The starting design is a 123-residue nanobody that sits against a mostly helical face of its target, a response regulatory domain-containing protein from Nitrospirota.

Target sequence: MAEKILVVDDELLILSVIEKALSKEGYKIIKARNMEEFIISLRQAPFNMLITDVYMDWNTADGIISEVKEVSPSIKVLCMSGSADKSKKYPFIEKPFKISDLRKKVRDILDELS

Starting nanobody: QVQLVETGGGLVQAGGSLRLSCAASGSTSRIYFMGWFRQAPGKEREFVATIFVRSGRTYYADSVKGRFTISRDNGKNMVYLQMHSLKPEDTAIYYCAALGRAPGSSSAYELYWGQGTQVTVSS

Here is the predicted structure of the unmutated complex.
Amino acid sequence: MAEKILVVDDELLILSVIEKALSKEGYKIIKARNMEEFIISLRQAPFNMLITDVYMDWNTADGIISEVKEVSPSIKVLCMSGSADKSKKYPFIEKPFKISDLRKKVRDILDELS
Amino acid sequence: QVQLVETGGGLVQAGGSLRLSCAASGSTSRIYFMGWFRQAPGKEREFVATIFVRSGRTYYADSVKGRFTISRDNGKNMVYLQMHSLKPEDTAIYYCAALGRAPGSSSAYELYWGQGTQVTVSS
């Protein structure tokens, strides 16, 4: 079974880049760019990983993580942040990022024993 | 395995109020969220509001914030959408939706839909 990753970001270009980069590594990628797509995507739970932007017009990373954990309690989390973001609760990758750094970070997190 | 029935739709003048209700029956103990979507003629179905059952968190589309309120009756598996300051652009079929566990699966989820109730706001 391919590992399933939910990716949440309100920027369509970022979602497309992440999907293309990670799908080539054999992951199944589910994208959500707004609350509507996020709500509908939860039907595809469980997920192995959530990659979420820290700030979105329609929610925060903490809100997204809380609701996804209801349907995927063991989910691994990677936050995406800009230069002004200060969250240290979850692993994160800073935008802009290299595709190789994204792929490595995702694999390292998924390989961690919980 | 979850059945959803909407009531409370109708015709209302702009600026008016309306309250929609959704009754859930069947395997309701495994519902994770309930919410409302709407579909205007010629448009795609769009999100209106949701309430997450365990956290109690509510979320709203920007177009309805401050005018619509979603709430849930914990004891009766009912969800409500209180609509105020209605506008002609709120005219749509309103659908109740719920996410719950799929029948016969410990890991799969299903999004259940009601049949919809018509809301028409006249100018």

Every structure here is computed, and every verdict on binding comes from a prediction of the interface, not a measurement. Residues are numbered sequentially along each chain, without an antibody numbering scheme.

The target offers a hydrophobic patch made of M35, I39 and L42. The binder covers it with F33 from CDR1, T50, F52 and Y59 from CDR2, L99 from CDR3 and the framework residue F47, while its F37 rests against target E36. Beside the patch, the acidic target residues E67 and E70 face CDR2, and binder S55 and Y59 hydrogen-bond to E67. Binder Y32 lies on target E70 and V71, and binder Y109 spans target R43, A45 and V71.

Each candidate is made from the baseline, meaning the best design so far, and is compared with it. Edits always refer to binder residues.

## Candidate 1: F33Y/R57N

F33 in CDR1 rests on target I39 and L42, while R57 in CDR2 only grazes target D62, G63, S66 and E67. Consider F33Y/R57N, which tends to improve predicted binding. Both edits enter the baseline.

Y33 keeps the ring's packing and adds a hydrogen bond to the backbone of target I39, and N57 hydrogen-bonds to target E67. Binder S55 gains a backbone hydrogen bond with target E70, though binder R54 and Y59 lose their packing on target E70 and N59, respectively. The added polar bonds probably explain the gain, but neither edit can be credited alone.

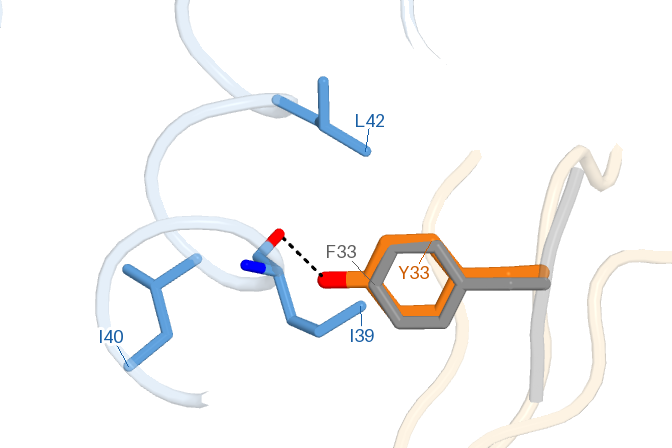
F33Y beside target I39, I40 and L42, with the old side chain in gray, the new one in orange and target residues in blue. The close-ups each come from a single predicted structure, whose polar contacts are dashed; the text counts only contacts that most of the models share.

## Candidate 2: S107T

S107 in CDR3 brushes the target loop residues A45 and P46. Bearing S107T, the binder is predicted to bind with about the same strength, and the baseline stands. Threonine touches that loop just as lightly, so its extra methyl group seems to find nothing useful to do.

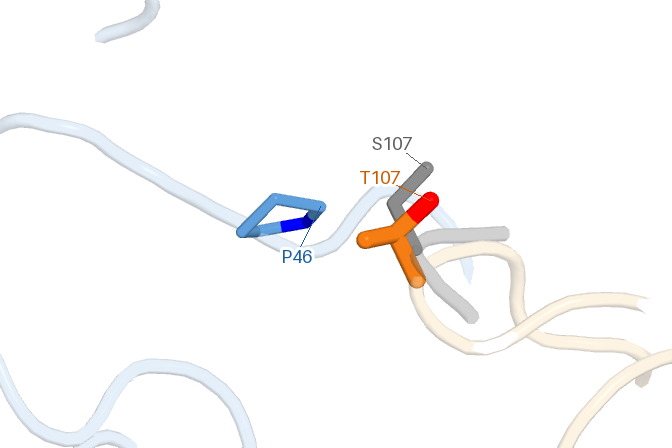
S107T near target P46.

## Candidate 3: Y33M/Y59I/Y109V

Y33 holds target I39 and L42, and Y59 lies on target M35 and bonds to E67. Y109 covers target R43, A45 and V71, with a hydrogen bond to the V71 backbone. Y33M/Y59I/Y109V, when placed in the baseline, shifts predicted binding sharply for the worse and is not kept.

Each replacement retains only part of the old packing: M33 on target I39, I59 on target M35 and V109 on target R43. New contacts elsewhere, including a salt bridge from binder R45 to target E36, do not compensate. The likely cost is the combined loss of broad rings and hydrogen-bonding hydroxyls.

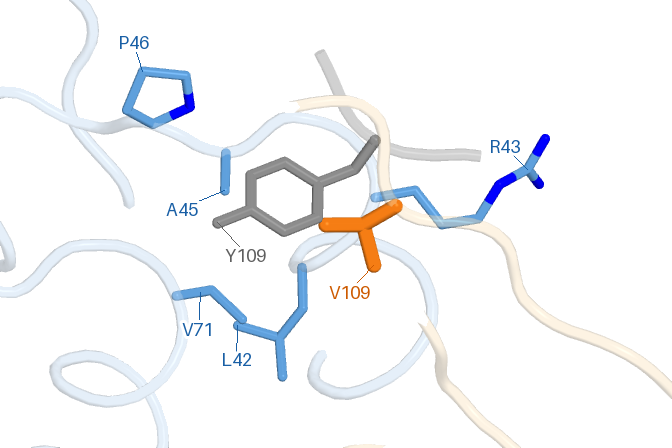
Y109V among target L42, R43, A45, P46 and V71.

## Candidate 4: E110D

E110 in CDR3 has no steady contact with the target. Consider E110D, which tends to leave modelled binding alone, so the baseline is unchanged. D110 also makes no lasting contact, although binder R54 regains its packing on target E70. Shortening an unengaged side chain while keeping its charge plausibly matters little.

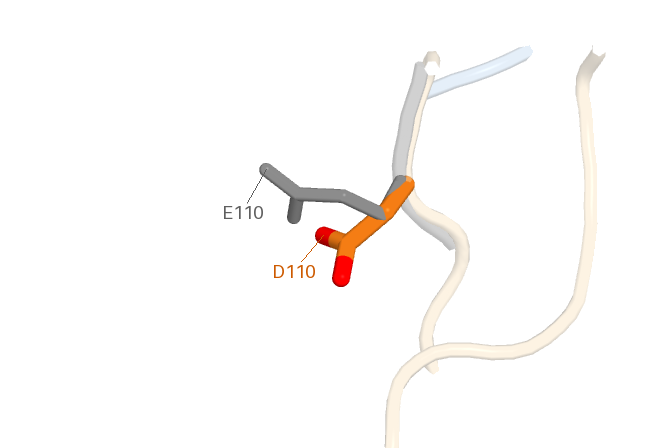
E110D, with no target residue close enough to be drawn.

## Candidate 5: Y32R/S55N

Y32 in CDR1 lies against target E70 and V71. S55 in CDR2 hydrogen-bonds to target E67 and has a backbone hydrogen bond with E70. With Y32R/S55N, the binder is expected to bind far less strongly, and the pair is dropped.

The candidate has no reliable pose, so its new contacts cannot be read. Arginine may suit the nonpolar target V71 poorly, or asparagine may disturb the CDR2 loop, but these possibilities cannot be separated.

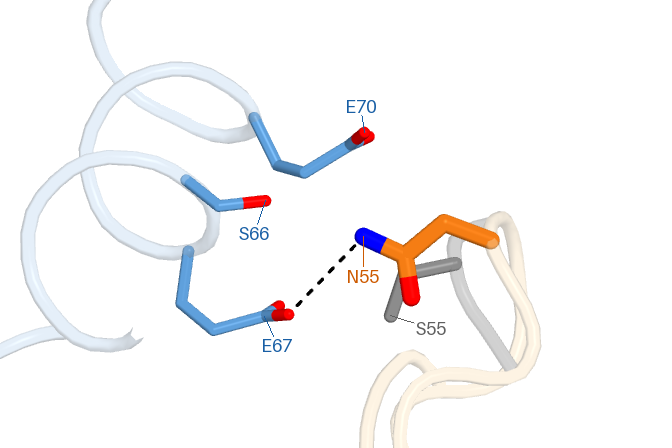
S55N near target S66, E67 and E70.

## Candidate 6: F52S/Y59Q

In CDR2, F52 presses on target I39, L42 and E67, while Y59 meets target M35 and E67. Placed in the baseline, F52S/Y59Q shifts computed binding very unfavorably and is set aside. The binder can no longer be positioned with confidence. Trading two aromatic rings for smaller polar groups probably leaves much of the hydrophobic patch uncovered.

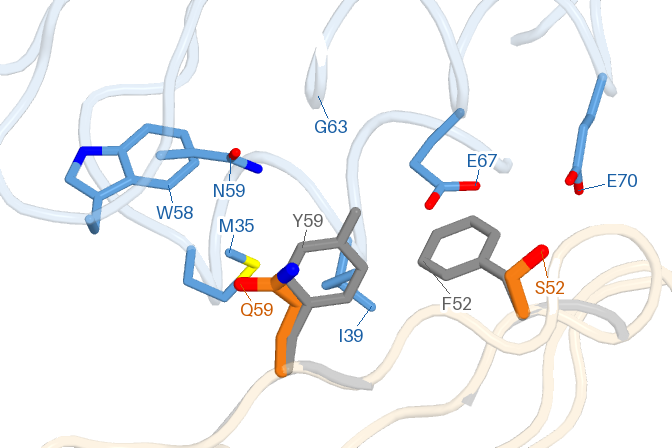
F52S and Y59Q laid onto the baseline's pose, with target M35, I39, E67 and neighboring residues.

## Candidate 7: F52R

Here only F52 changes, the ring that reaches from target I39 and L42 to E67. Consider F52R, which tends to worsen predicted binding greatly. The baseline keeps phenylalanine.

No dependable pose emerges. Arginine might look like a partner for target E67, but it would also bring a charge against I39 and L42. The result suggests that nonpolar packing matters more here than a possible salt bridge.

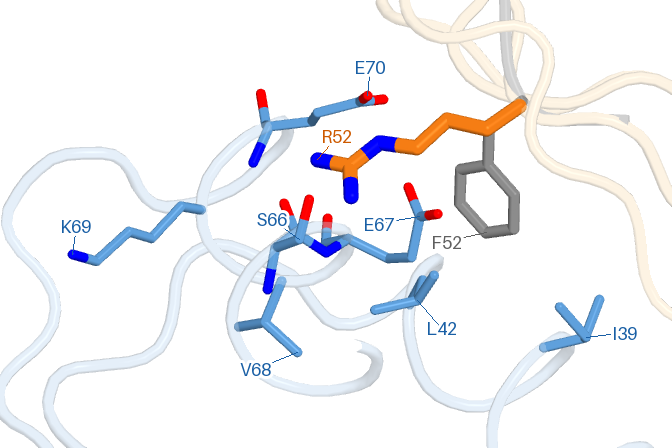
F52R laid onto the baseline's pose, near target residues including I39, L42, E67 and E70.

## Candidate 8: L111I

L111 in CDR3 makes only glancing contact with target R43. Bearing L111I, the binder is predicted to bind more strongly, and this candidate becomes the baseline.

I111 packs against both I40 and R43 of the target. Leucine and isoleucine are the same size, but isoleucine branches closer to the backbone. That shape appears to fit better against the target helix, and with only one edit the gain can be assigned to this position.

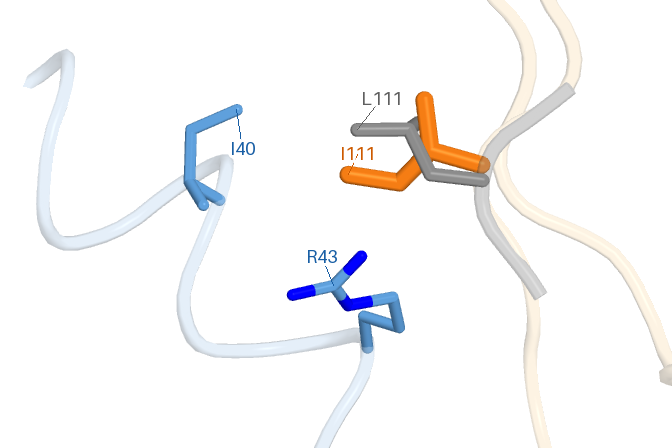
L111I against target I40 and R43.

## Candidate 9: F52K/N57R/I111W

F52 covers target I39, L42 and E67, N57 bonds to target E67, and I111 rests on target I40 and R43. F52K/N57R/I111W, introduced into the baseline, moves predicted binding steeply downward and is discarded.

The pose is too uncertain to interpret. Lysine at position 52 probably shares arginine's difficulty, though losing the N57 bond or crowding in a tryptophan could also contribute.

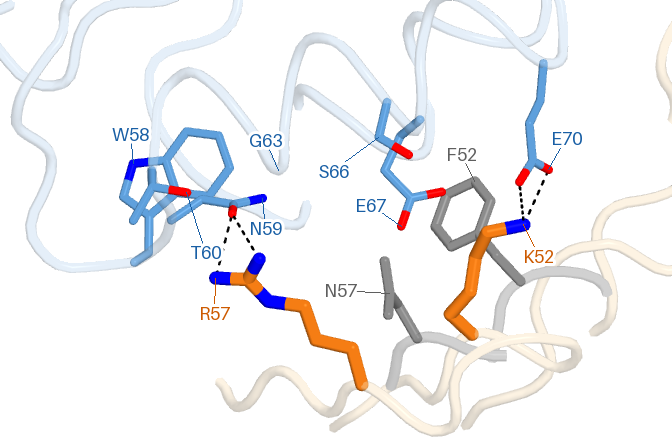
F52K and N57R near target residues including N59, G63, S66, E67 and E70.

## Candidate 10: F52Y/E110D

F52 sits on target I39, L42 and E67, and in this baseline E110 just reaches target R43. Consider F52Y/E110D, which tends to weaken modelled binding severely. Neither edit is kept.

Again there is no trustworthy pose. Because E110D alone is neutral in an earlier baseline, suspicion falls on F52Y. A hydroxyl needs both room and a bonding partner, and position 52, unlike position 33, may not provide them.

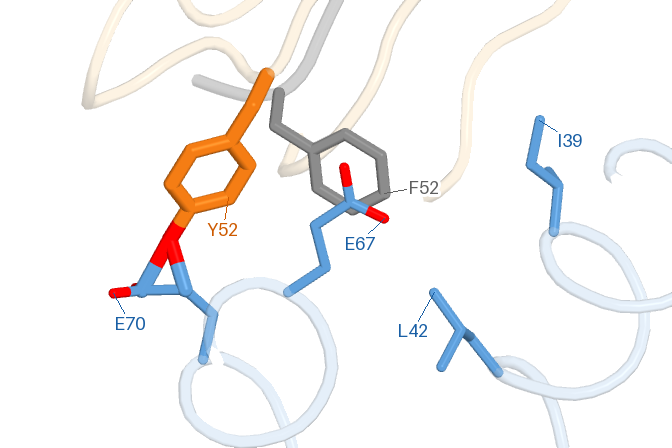
F52Y beside target I39, L42, E67 and E70.

## Candidate 11: R30G

R30 in CDR1 makes no persistent contact with the target. Carrying R30G, the binder is predicted to bind far less strongly, so arginine stays. G30 makes no steady contact either, and the contacts do not explain the result. One possibility is that glycine loosens the loop that presents binder Y32 and Y33.

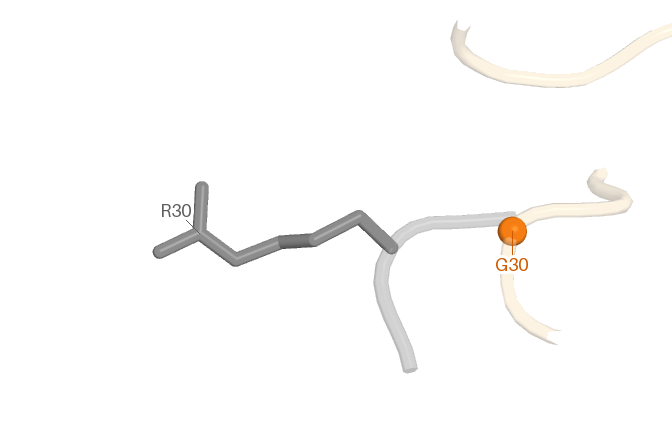
R30G, with no target residue near enough to show.

## Candidate 12: S107T

S107 still skims target A45 and P46, now in a binder that carries I111. S107T, when placed in this baseline, leaves predicted binding about where it was and is not adopted. T107 has the same faint contacts, which again suggests a peripheral position that accepts either small hydroxyl side chain.

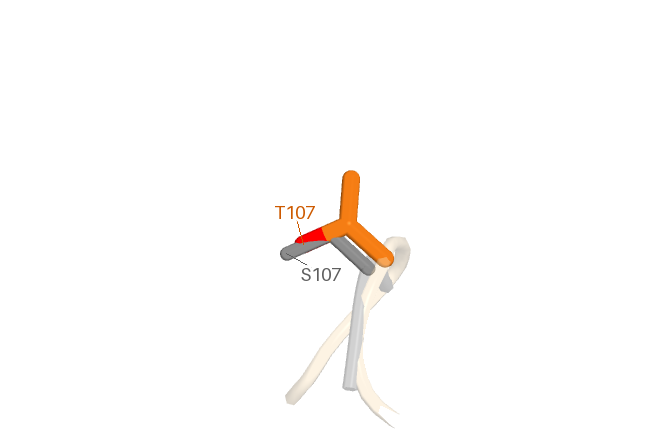
S107T, with no target residue within drawing range.

## Candidate 13: S106P

S106 in CDR3 has no stable partner on the target. Consider S106P, which tends to leave computed binding alone, and the baseline stands. P106 is likewise unengaged, while binder R54 picks up packing on target E70. The loop apparently tolerates proline's restricted backbone without profiting from it.

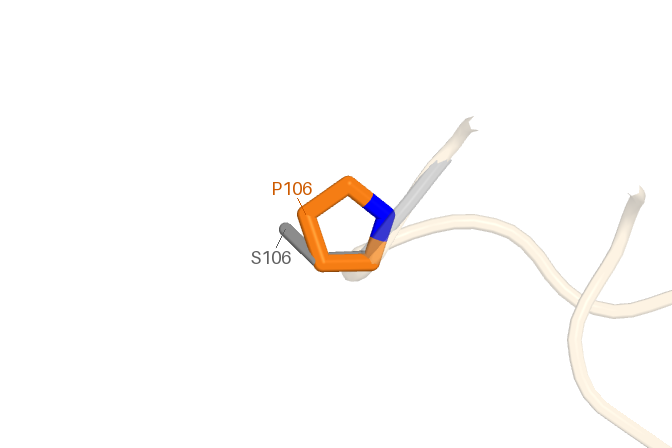
S106P, with no target residue close enough to appear.

## Candidate 14: Y33A/Y109R

Y33 lies on target I39 and L42, Y109 lies on target R43, A45 and V71, and each bonds to the target backbone. Bearing Y33A/Y109R, the binder is expected to bind much more weakly, and both tyrosines stay.

A33 has no steady contact. R109 keeps target R43 and the bond to the V71 backbone, but no longer packs on A45 or V71. Binder F37 and F52 also lose target I40 and I39, respectively. This widespread loss of packing probably outweighs a new salt bridge between binder R54 and target E70.

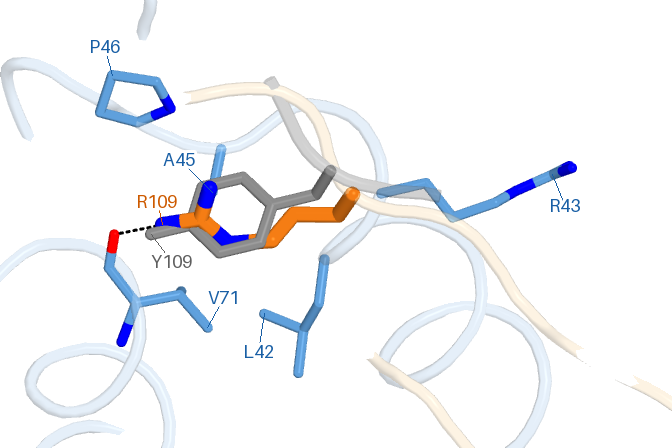
Y109R among target L42, R43, A45, P46 and V71.

## Candidate 15: Y32V/S106P/A108E

Y32 rests on target E70 and V71, whereas S106 and A108 in CDR3 have no steady contacts. Y32V/S106P/A108E, when placed in the baseline, shifts predicted binding favorably. All three edits are carried forward.

V32 packs on the same target residues, so a ring seems unnecessary there, and P106 and E108 remain unengaged. Binder S55 and Y109 lose their backbone hydrogen bonds with target E70 and V71, respectively. The contacts therefore do not explain the gain. S106P alone is neutral, which points toward Y32V, A108E or an effect of the combination.

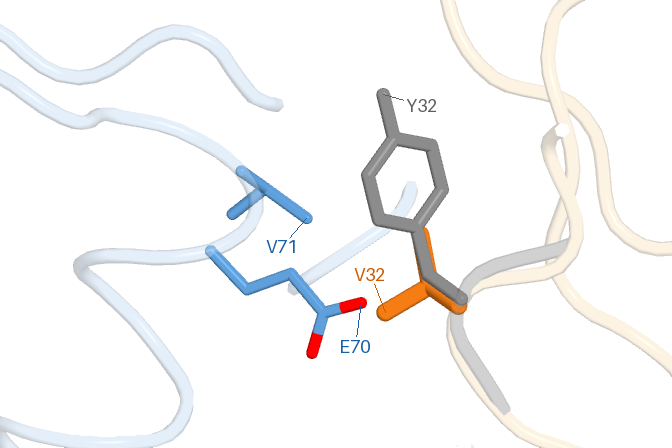
Y32V against target E70 and V71.

## Candidate 16: Y33G/S55N

Y33 packs against target I39 and L42 and bonds to the I39 backbone, while S55 bonds to target E67. Consider Y33G/S55N, which tends to worsen predicted binding by a wide margin and is rejected.

G33 has no lasting contact, while N55 hydrogen-bonds to target S66 as well as E67. Losing the tyrosine is the likelier cause. However, S55N also appears in candidate 5 and is never tested alone, so it may share the blame.

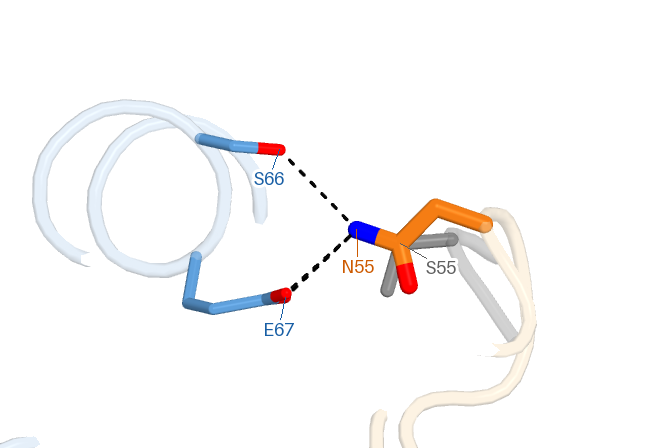
S55N beside target S66 and E67.

## Candidate 17: Y109R

Y109 lies across target R43, A45 and V71. With Y109R alone, the binder is predicted to bind less strongly, and the baseline is retained.

R109 still reaches target R43 and V71 but loses A45, and its positive charge near R43 may be unfavorable. The drop is smaller than in candidate 14, suggesting that Y33A adds to the damage there, although the baselines differ.

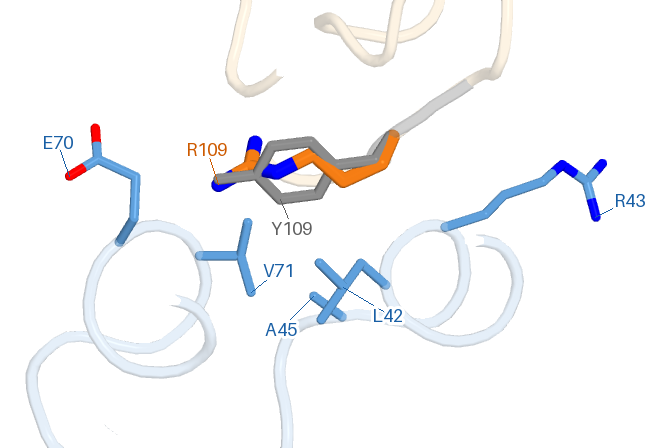
Y109R among target L42, R43, A45, E70 and V71.

## What the predictions favor

The best design is candidate 15, which carries Y32V/F33Y/R57N/S106P/A108E/L111I relative to the start. Its modelled interface is confident, and its predicted binding is far better than that of the starting design.

Final sequence: QVQLVETGGGLVQAGGSLRLSCAASGSTSRIVYMGWFRQAPGKEREFVATIFVRSGNTYYADSVKGRFTISRDNGKNMVYLQMHSLKPEDTAIYYCAALGRAPGSPSEYEIYWGQGTQVTVSS

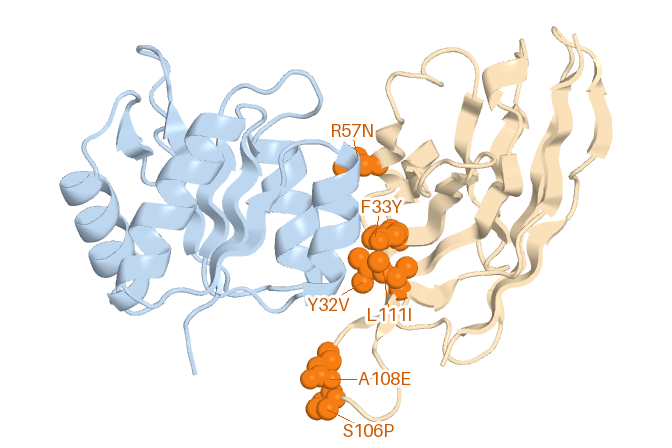
The whole final complex, with the target in pale blue, the binder in pale orange and side chains that differ from the start as orange spheres.

The predictions favor aromatic cover for the target's hydrophobic patch. At binder position 33 that means tyrosine, which also bonds to the backbone of target I39. At position 52 it means phenylalanine, since every candidate that replaces it fares far worse. Binder F37, F47, T50 and L99 complete the packing, though none is varied.

Around this core, the favored binder offers target E67 neutral hydrogen-bond donors at S55, N57 and Y59. It places isoleucine at 111 against target I40 and R43, and tyrosine at 109 across target R43, A45 and V71, while a compact valine suffices at 32. Positions 106, 107 and 110 tolerate the single edits tried.

The predictions disfavor charged or polar replacements at binder position 52, arginine at 109, glycine at 30, and combinations that strip the rings from 33 or 59. In these candidates, an extra salt bridge or hydrogen bond does not make up for lost packing on target I39 and L42.